# Designing a nanobody against ClpS

The target is the ATP-dependent Clp protease adaptor ClpS from an unclassified Bradyrhizobium.

Target sequence: MLEVLVFNDDVTPMDFVVNVLERVFGKSRDEAIKIMLEAHHDGQASCGVYAETHARDLASRAKVCAEQAGHPLKFSVAKATPSG

Starting nanobody, numbered sequentially along the chain: QVQLVESGGGLVQAGGSLRLSCAASGSTSSIYYVGWYRQAPGKERELVAAISWDTGFAYYADSVKGRFTISRDNAKNTVYLQMNSLKPEDTAVYYCAAVLYHTSSPYWGQGTQVTVSS

A model of the two together, with the target as the first chain:
């Protein structure tokens, strides 16, 4: 299982981040806003924990969305915290 | 550009209530969300509650669910935080923040002190 992380930056519009979390990760509006605000507050936030292939696919699709919109928004994958 | 002014803070005994106000001015039609944050001495600023500008959907941190209510008066461009059943651990400076469409950072108010005595 891998965790997908989103990282705060000072350029990407916050409403765009919410839209990506909804469209790519299937988050509800309120979940997406929570994740976006956590990233803004903490520098990063979890988008969720997924099977490895799915996590890599989601992160890749989110990166493409950001690149197509011209934003520096970053996503990465990391080993999920055990029992986590 | 948006300017935010908080008010309504003060000293209250545990179990009491306060109502905070956040009056927004400027480009308020561009507001996406308004949130209330708090920062206690020696602690990091944390999100307490947020409200969607157009739908009224509200988010609450687990620590305040059932005790705090966020609301908006569209005619006054003002967001309220009703704080009930206050605890000493709610003591903090409370800030409102406006998130605007197509912006990368919130606009912050100056903050209002809330002190809850035991």
């Amino acid at each position: 299982m891998l965790e997908v992380l989103v990282f705060n930056d000072d350029v990407t519009p916050m409403d765009f981040v919410v839209n990506v979390l909804e469209r790519v990760f299937g988050k509800s509006r309120d979940e997406a806003i929570k994740i976006m605000l956590e990233a803004h507050h903490d520098g990063q936030a979890s988008c969720g924990v997924y099977a490895e292939t799915h996590a890599r696919d989601l992160a890749s699709r989110a990166k493409v969305c950001a690149e197509q919109a011209g934003h520096p928004l970053k996503f990465s994958v990391a080993k999920a915290t055990p029992s986590g | 550009q948006v300017q935010l002014v908080e008010s309504g803070g003060g000293l209250v005994q545990a179990g009491g209530s306060l109502r905070l106000s956040c009056a927004a001015s400027g480009s308020t039609s561009s507001i996406y969300y308004v949130g209330w944050y708090r920062q206690a001495p020696g602690k990091e600023r944390e999100l307490v509650a947020a409200i969607s500008w157009d739908t009224g959907f509200a988010y609450y941190a687990d620590s305040v669910k059932g005790r705090f209510t966020i609301s908006r008066d569209n005619a006054k461009n003002t967001v309220y935080l009703q704080m009930n059943s206050l605890k000493p651990e709610d003591t903090a400076v409370y800030y409102c923040a406006a998130v605007l469409y197509h912006t990368s950072s919130p606009y912050w108010g100056q903050g209002t002190q809330v002190t809850v005595s035991s």

Every structure and binding effect we discuss is a computational prediction, and none comes from an experiment.

## The CDR1 and CDR2 loops

We begin with Ala50Val/Phe57Tyr, which is predicted to leave binding about the same. Both positions are in the nanobody's CDR2. Valine packs against target Leu37, which alanine only grazes, and tyrosine rests on target Asp30 just as phenylalanine does. The extra contact brings the pair no net benefit, so the starting design remains the current lead.

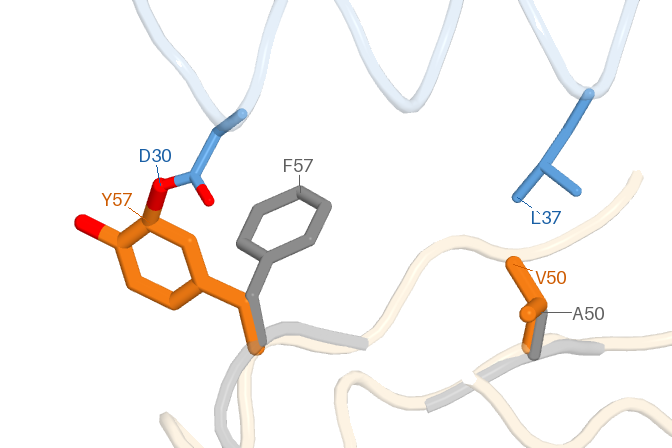
Ala50Val/Phe57Tyr near target Asp30 and Leu37, with the old binder laid onto the new pose, old side chains in gray, new ones in orange and target residues in blue. These views use one predicted model apiece and draw its polar contacts as dashes; the description keeps to bonds found in a majority of the models.

Tyr32Phe, in CDR1, is predicted to improve binding. The tyrosine lies against target Asp15, while phenylalanine also reaches Met14 and Val18. Without its hydroxyl, the ring probably settles more easily among these nonpolar side chains. The pose shifts too: binder Tyr33 moves from target Ile33 to Met14 and Leu37, binder Tyr37 gains a hydrogen bond to target His40, and binder Leu47 and Tyr59 lose contacts. This becomes the current lead.

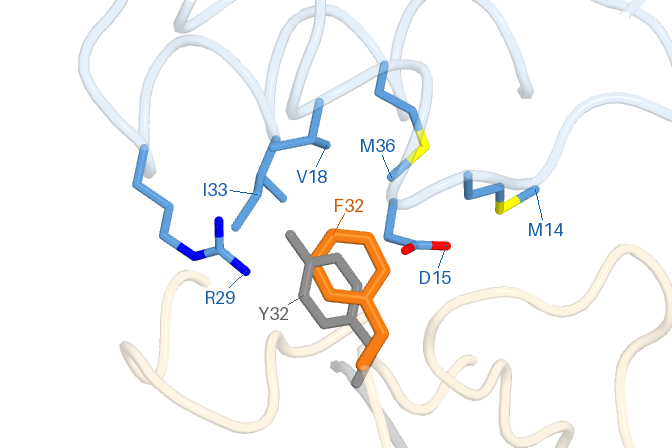
Tyr32Phe with target Met14, Asp15, Val18, Arg29, Ile33 and Met36.

Back in CDR2, Phe57Leu is predicted to impair binding. The phenylalanine spans target Asp30, Ile33 and Lys34, whereas leucine finds no lasting contact, perhaps because it is too short. The nanobody shifts, picking up contacts elsewhere, but both CDR1 rings leave target Met14 and the hydrogen bond to His40 disappears. We keep Phe57.

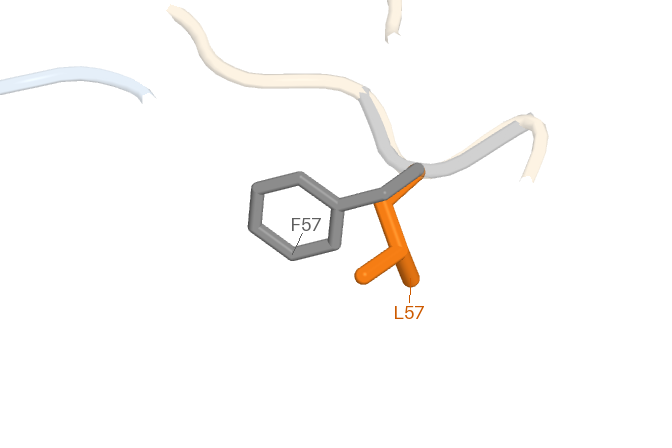
Phe57Leu, with the old binder laid onto the new pose.

With Phe32Ser we see a large predicted loss. The ring covers target Met14, Asp15 and Val18, and with serine in its place the complex can no longer be modelled reliably. A small polar side chain presumably cannot bury that largely greasy surface, so Phe32 stays.

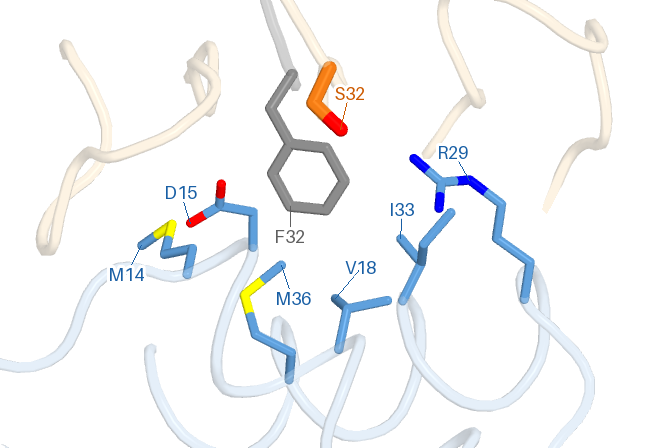
Phe32Ser with target Met14, Asp15, Val18, Arg29, Ile33 and Met36.

## CDR3 and the contacts around the target's helices

Thr103Ser, in CDR3, is favored by the calculation. Threonine and serine differ only by a methyl group, and both merely brush target Pro13, Met14 and Asp15. The contacts do not explain the gain, but the serine design becomes the current lead.

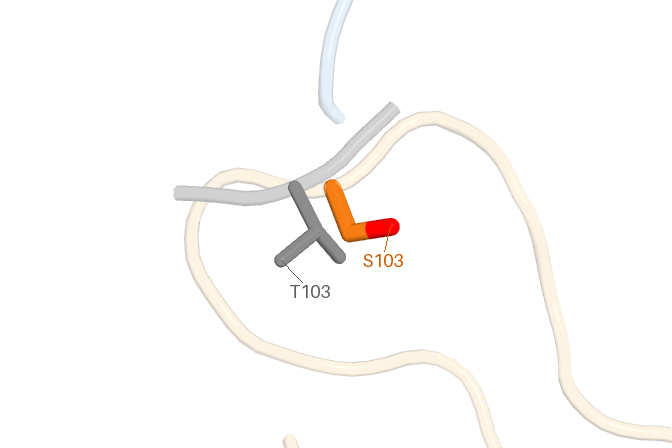
The binder's Thr103Ser mutation in close-up.

Thr55Tyr is predicted to diminish binding sharply. This CDR2 threonine forms a hydrogen bond with target Asp30, and the tyrosine design yields no trustworthy pose. Tyrosine has a hydroxyl too, but at the far end of a bulky ring that may not fit here. The current lead keeps its threonine.

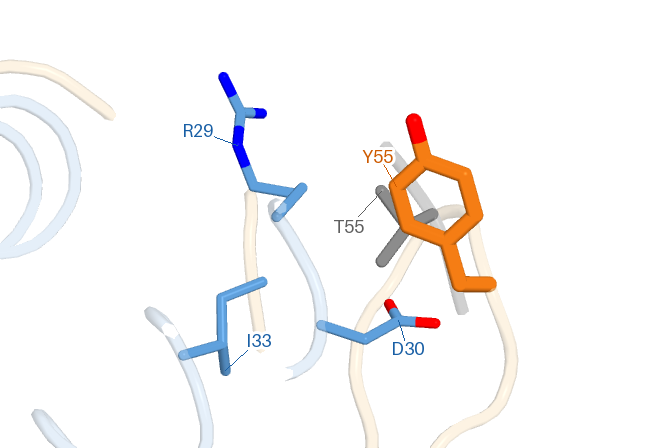
Thr55Tyr with target Arg29, Asp30 and Ile33.

Next door, Asp54Glu is predicted to be harmless, though no help. Either acid forms a salt bridge with target Arg29, whose long, flexible side chain can probably adjust to the added methylene. We stay with aspartate.

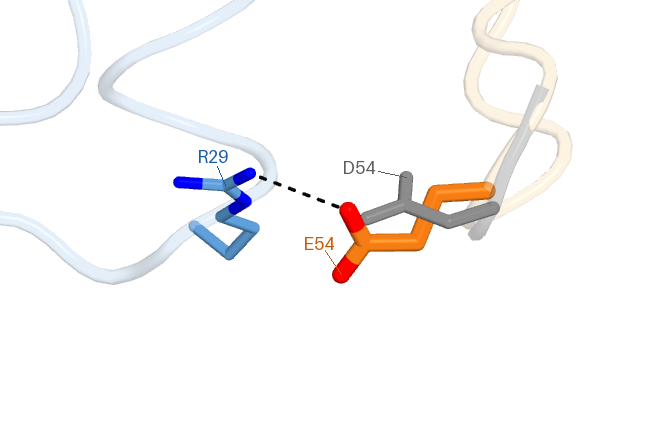
Asp54Glu with target Arg29.

Tyr33Phe, in CDR1, is predicted to boost binding. Before and after, the ring packs on target Met14, Met36 and Leu37. These are all hydrophobic, so the likely benefit is that a hydroxyl no longer has to shed its water to sit among them. Binder Phe32 also extends to target Ile33, and framework Glu46 gains a hydrogen bond to target His41. We carry this forward as the current lead.

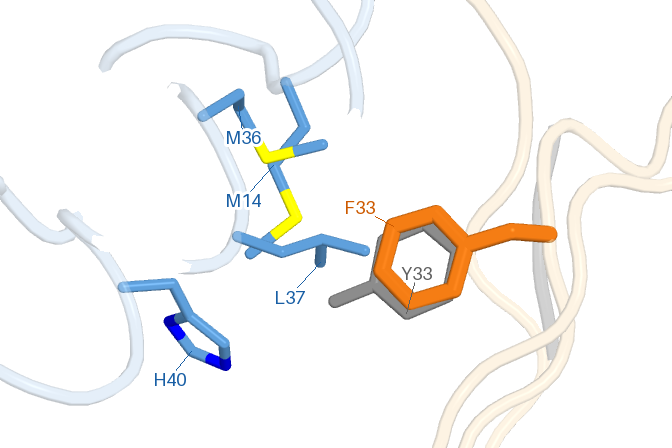
Tyr33Phe with target Met14, Met36, Leu37 and His40.

The calculation disfavors Ser103Trp. For all its size, tryptophan only skims target Pro13, Met14 and Asp15, as serine does, and binder Glu46 loses its hydrogen bond to target His41. The rigid indole may disturb how the loop sits while burying little in return. The current lead is unchanged.

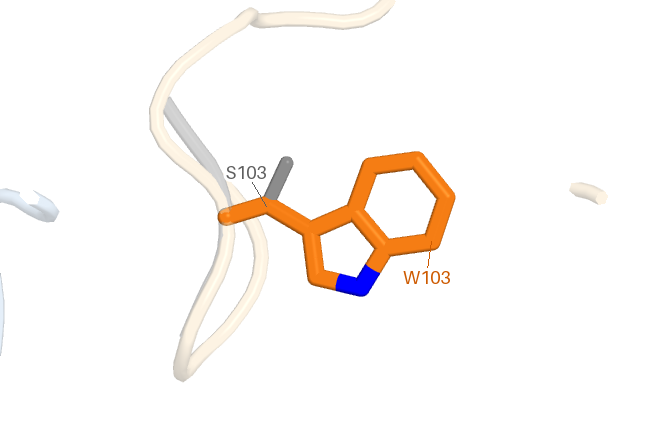
The binder's Ser103Trp mutation in close-up.

Ser52Ile/Ser103Leu gives a large predicted gain. In CDR2, isoleucine packs against target Ile33, which serine hardly reaches. In CDR3, leucine stays at the fringe, near target Pro13 and Met14. Binder Phe32 adds a contact with target Met36.

Meanwhile, binder Asp54 loses its salt bridge to target Arg29, Thr55 its hydrogen bond to target Asp30, and Leu47 its packing on target His40. Better hydrophobic burial plausibly outweighs these losses, although we cannot credit either mutation alone. Both enter the current lead.

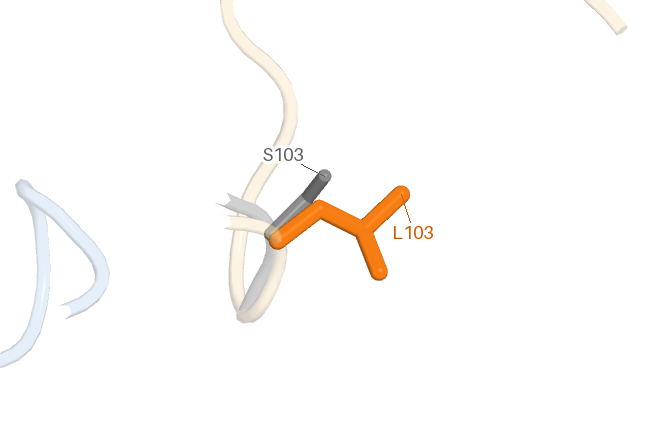
The Ser103Leu half of the paired mutation in close-up.

## The CDR3 loop and the surface around Met14

For Leu100Val, the prediction is essentially no change in binding. Both side chains make only glancing contact with target Asp15, so shortening this CDR3 residue has little to disrupt directly. Binder Phe33 slips off target Met36 at no evident cost. We retain leucine.

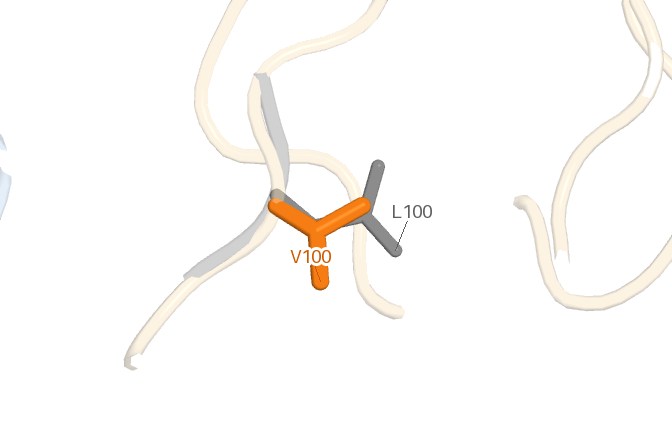
The binder's Leu100Val mutation in close-up.

Leu100Val/Leu103Met is neither favored nor disfavored by the calculation. Valine again grazes target Asp15, methionine grazes Pro13 and Met14 as leucine does, and binder Phe33 again leaves target Met36. Since valine alone is neutral, methionine seems an acceptable substitute at 103, but the current lead stands.

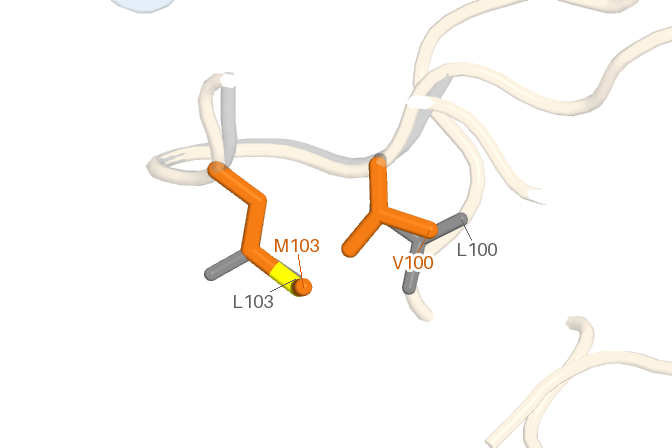
The binder's Leu100Val/Leu103Met mutations in close-up.

Phe32Tyr is predicted to be harmful. Phenylalanine now touches target Met14, Asp15, Val18, Ile33 and Met36, while tyrosine holds only Met14 and Asp15. Binder Phe33 also loses target Met36, and binder Tyr101 loses its hydrogen bond to target Arg29. This reversal supports our earlier inference that a hydroxyl keeps the ring from nestling into the hydrophobic surface. Phe32 stays.

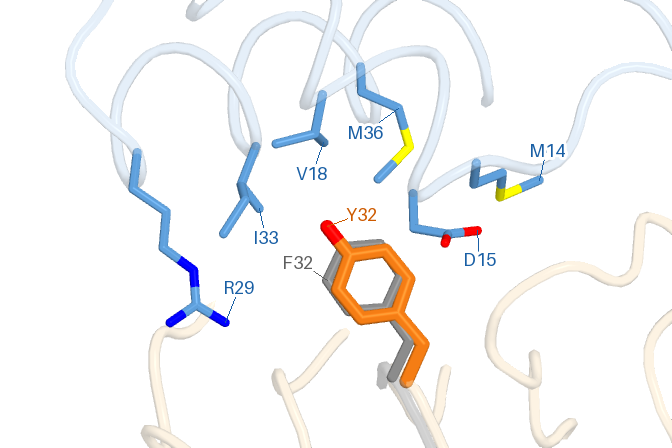
Phe32Tyr with target Met14, Asp15, Val18, Arg29, Ile33 and Met36.

Ile52Met comes out as neither a predicted gain nor a loss. Methionine takes over the packing on target Ile33, suggesting that either nonpolar chain can serve. Binder Phe32 loses target Ile33, Phe33 loses target Met36, and Tyr101 loses its bond to target Arg29, so not every lost contact carries a visible penalty. We keep isoleucine.

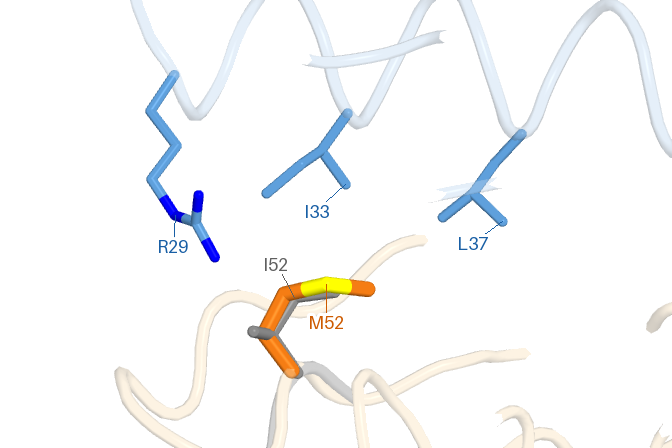
Ile52Met with target Arg29, Ile33 and Leu37.

Phe32Asn is strongly disfavored by the calculation. The ring's broad contact, from target Met14 across to Ile33 and Met36, gives way to a complex with no dependable pose. Like serine, asparagine is probably too small and too polar for this patch, and the current lead is unchanged.

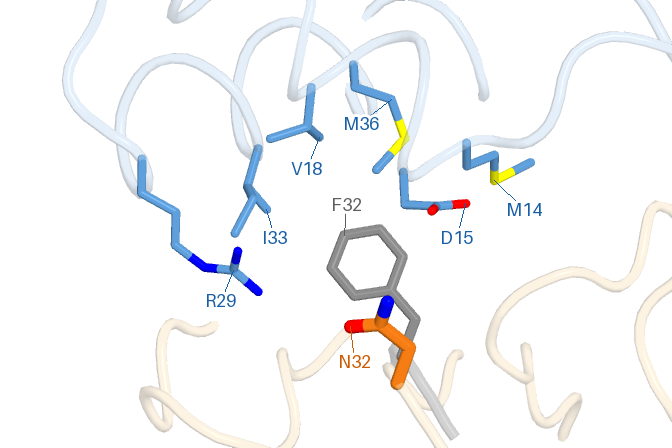
Phe32Asn, laid onto the earlier design's pose, with target Met14, Asp15, Val18, Arg29, Ile33 and Met36.

## The polar rim at Asp15, Arg29 and Asp30

His102Gly/Leu103Thr is predicted to make little difference to binding. Histidine hydrogen-bonds to target Asp15 through both its side chain and its backbone, and glycine keeps the backbone bond. Threonine adds a backbone-to-backbone bond with target Met14, where leucine has only a light touch, and binder Ser104 gains a bond to the backbone of target Asp10. These main-chain interactions may offset the missing imidazole. Neither mutation is carried forward.

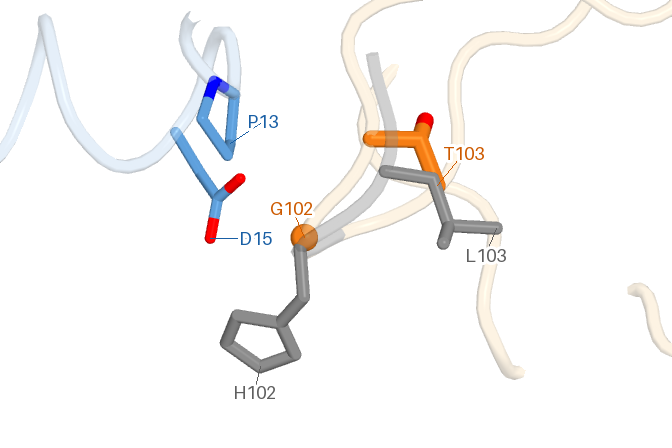
His102Gly/Leu103Thr with target Pro13 and Asp15.

Asp54Trp/Phe57Met is a predicted loss. The aspartate is by now only in slight contact with target Arg29, and tryptophan finds no stable partner. Methionine preserves the packing on target Asp30 and Ile33 and adds Lys34. Farther away, the hydrogen bonds from binder Glu46 to target His41 and from binder Tyr101 to target Arg29 both vanish. Their loss may contribute, but we cannot tell which mutation is responsible, and we adopt neither.

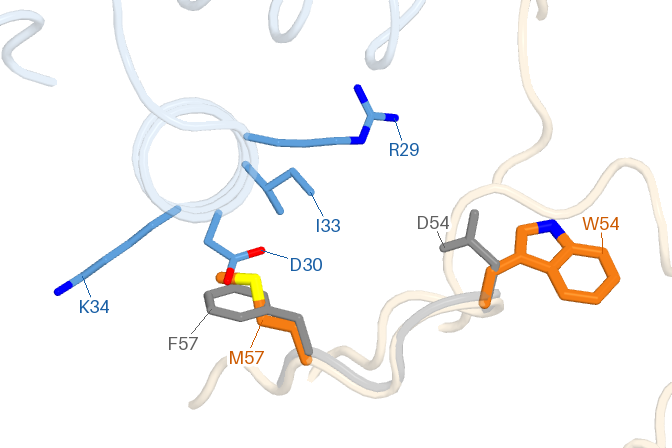
Asp54Trp/Phe57Met with target Arg29, Asp30, Ile33 and Lys34.

Tyr101Ala is predicted to diminish binding. This CDR3 tyrosine lays its ring on target Asp15 and hydrogen-bonds to Arg29. Alanine scarcely reaches Asp15, and binder Phe32 also loses target Ile33. Because other designs give up the Arg29 bond without penalty, the missing ring is the likelier cause. We retain Tyr101.

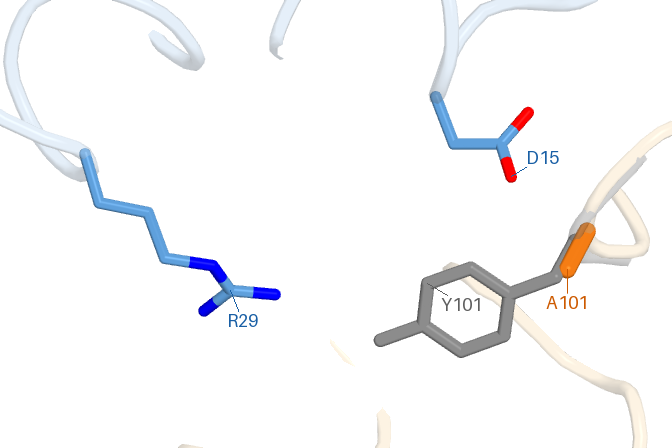
Tyr101Ala with target Asp15 and Arg29.

Phe57Arg is predicted to be harmless, with no gain over the current lead. Packing on target Asp30 and Ile33 is exchanged for a salt bridge to Asp30. Binder Leu47 gains target His40 and Tyr59 gains target Ile33 and Lys34, while Phe33 loses target Met36 and Tyr101 its bond to target Arg29. A long, positively charged side chain apparently compensates for the ring, and the current lead stands.

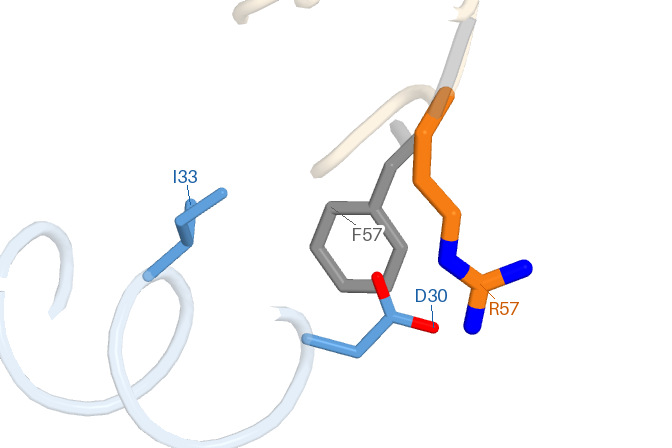
Phe57Arg with target Asp30 and Ile33.

## The complete interface

The best design overall is the one reached with Ser52Ile/Ser103Leu. Relative to the start it carries Tyr32Phe/Tyr33Phe/Ser52Ile/Thr103Leu. It is predicted to bind far better, and its interface is modelled with confidence.

Final sequence: QVQLVESGGGLVQAGGSLRLSCAASGSTSSIFFVGWYRQAPGKERELVAAIIWDTGFAYYADSVKGRFTISRDNAKNTVYLQMNSLKPEDTAVYYCAAVLYHLSSPYWGQGTQVTVSS

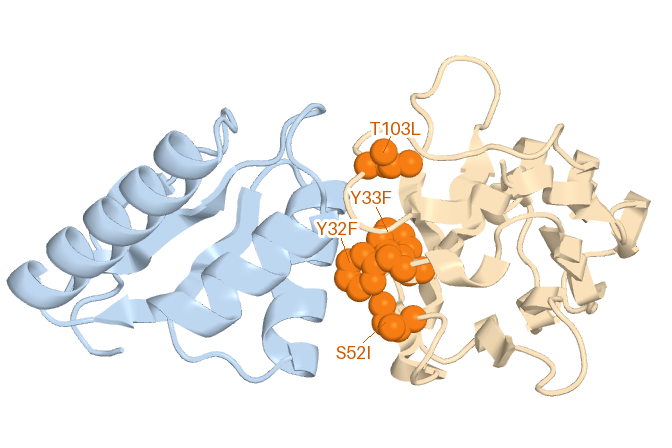
The whole final complex, with the target in pale blue, the binder in pale orange and the side chains that differ from the start as orange spheres.

So what does ClpS want from a binder? Above all, the predictions favor covering the hydrophobic helical surface formed by its Met14, Val18, Ile33, Met36 and Leu37. Phenylalanine is preferred to tyrosine at binder positions 32 and 33. Isoleucine or methionine at 52 packs on target Ile33, though its separate contribution is untested. Binder Val99, Ala50 and Tyr59 complete this coverage in the model.

Around that core, the predictions favor keeping binder Tyr101 over target Asp15 and Arg29, and a side chain at 57 that reaches target Asp30, whether a ring or an arginine. The CDR3 backbone bonds to target Asp15, and framework Tyr37 and Glu46 bond to target His40 and His41. Binder positions 100 and 103 lie at the edge and accept several side chains, and the salt bridge from 54 appears dispensable.

The predictions argue most strongly against small polar residues at binder position 32 and tyrosine at 55. They also disfavor leucine at 57, alanine at 101 and tryptophan at 103. On this target they reward close nonpolar packing in the center, with polar groups kept to the rim.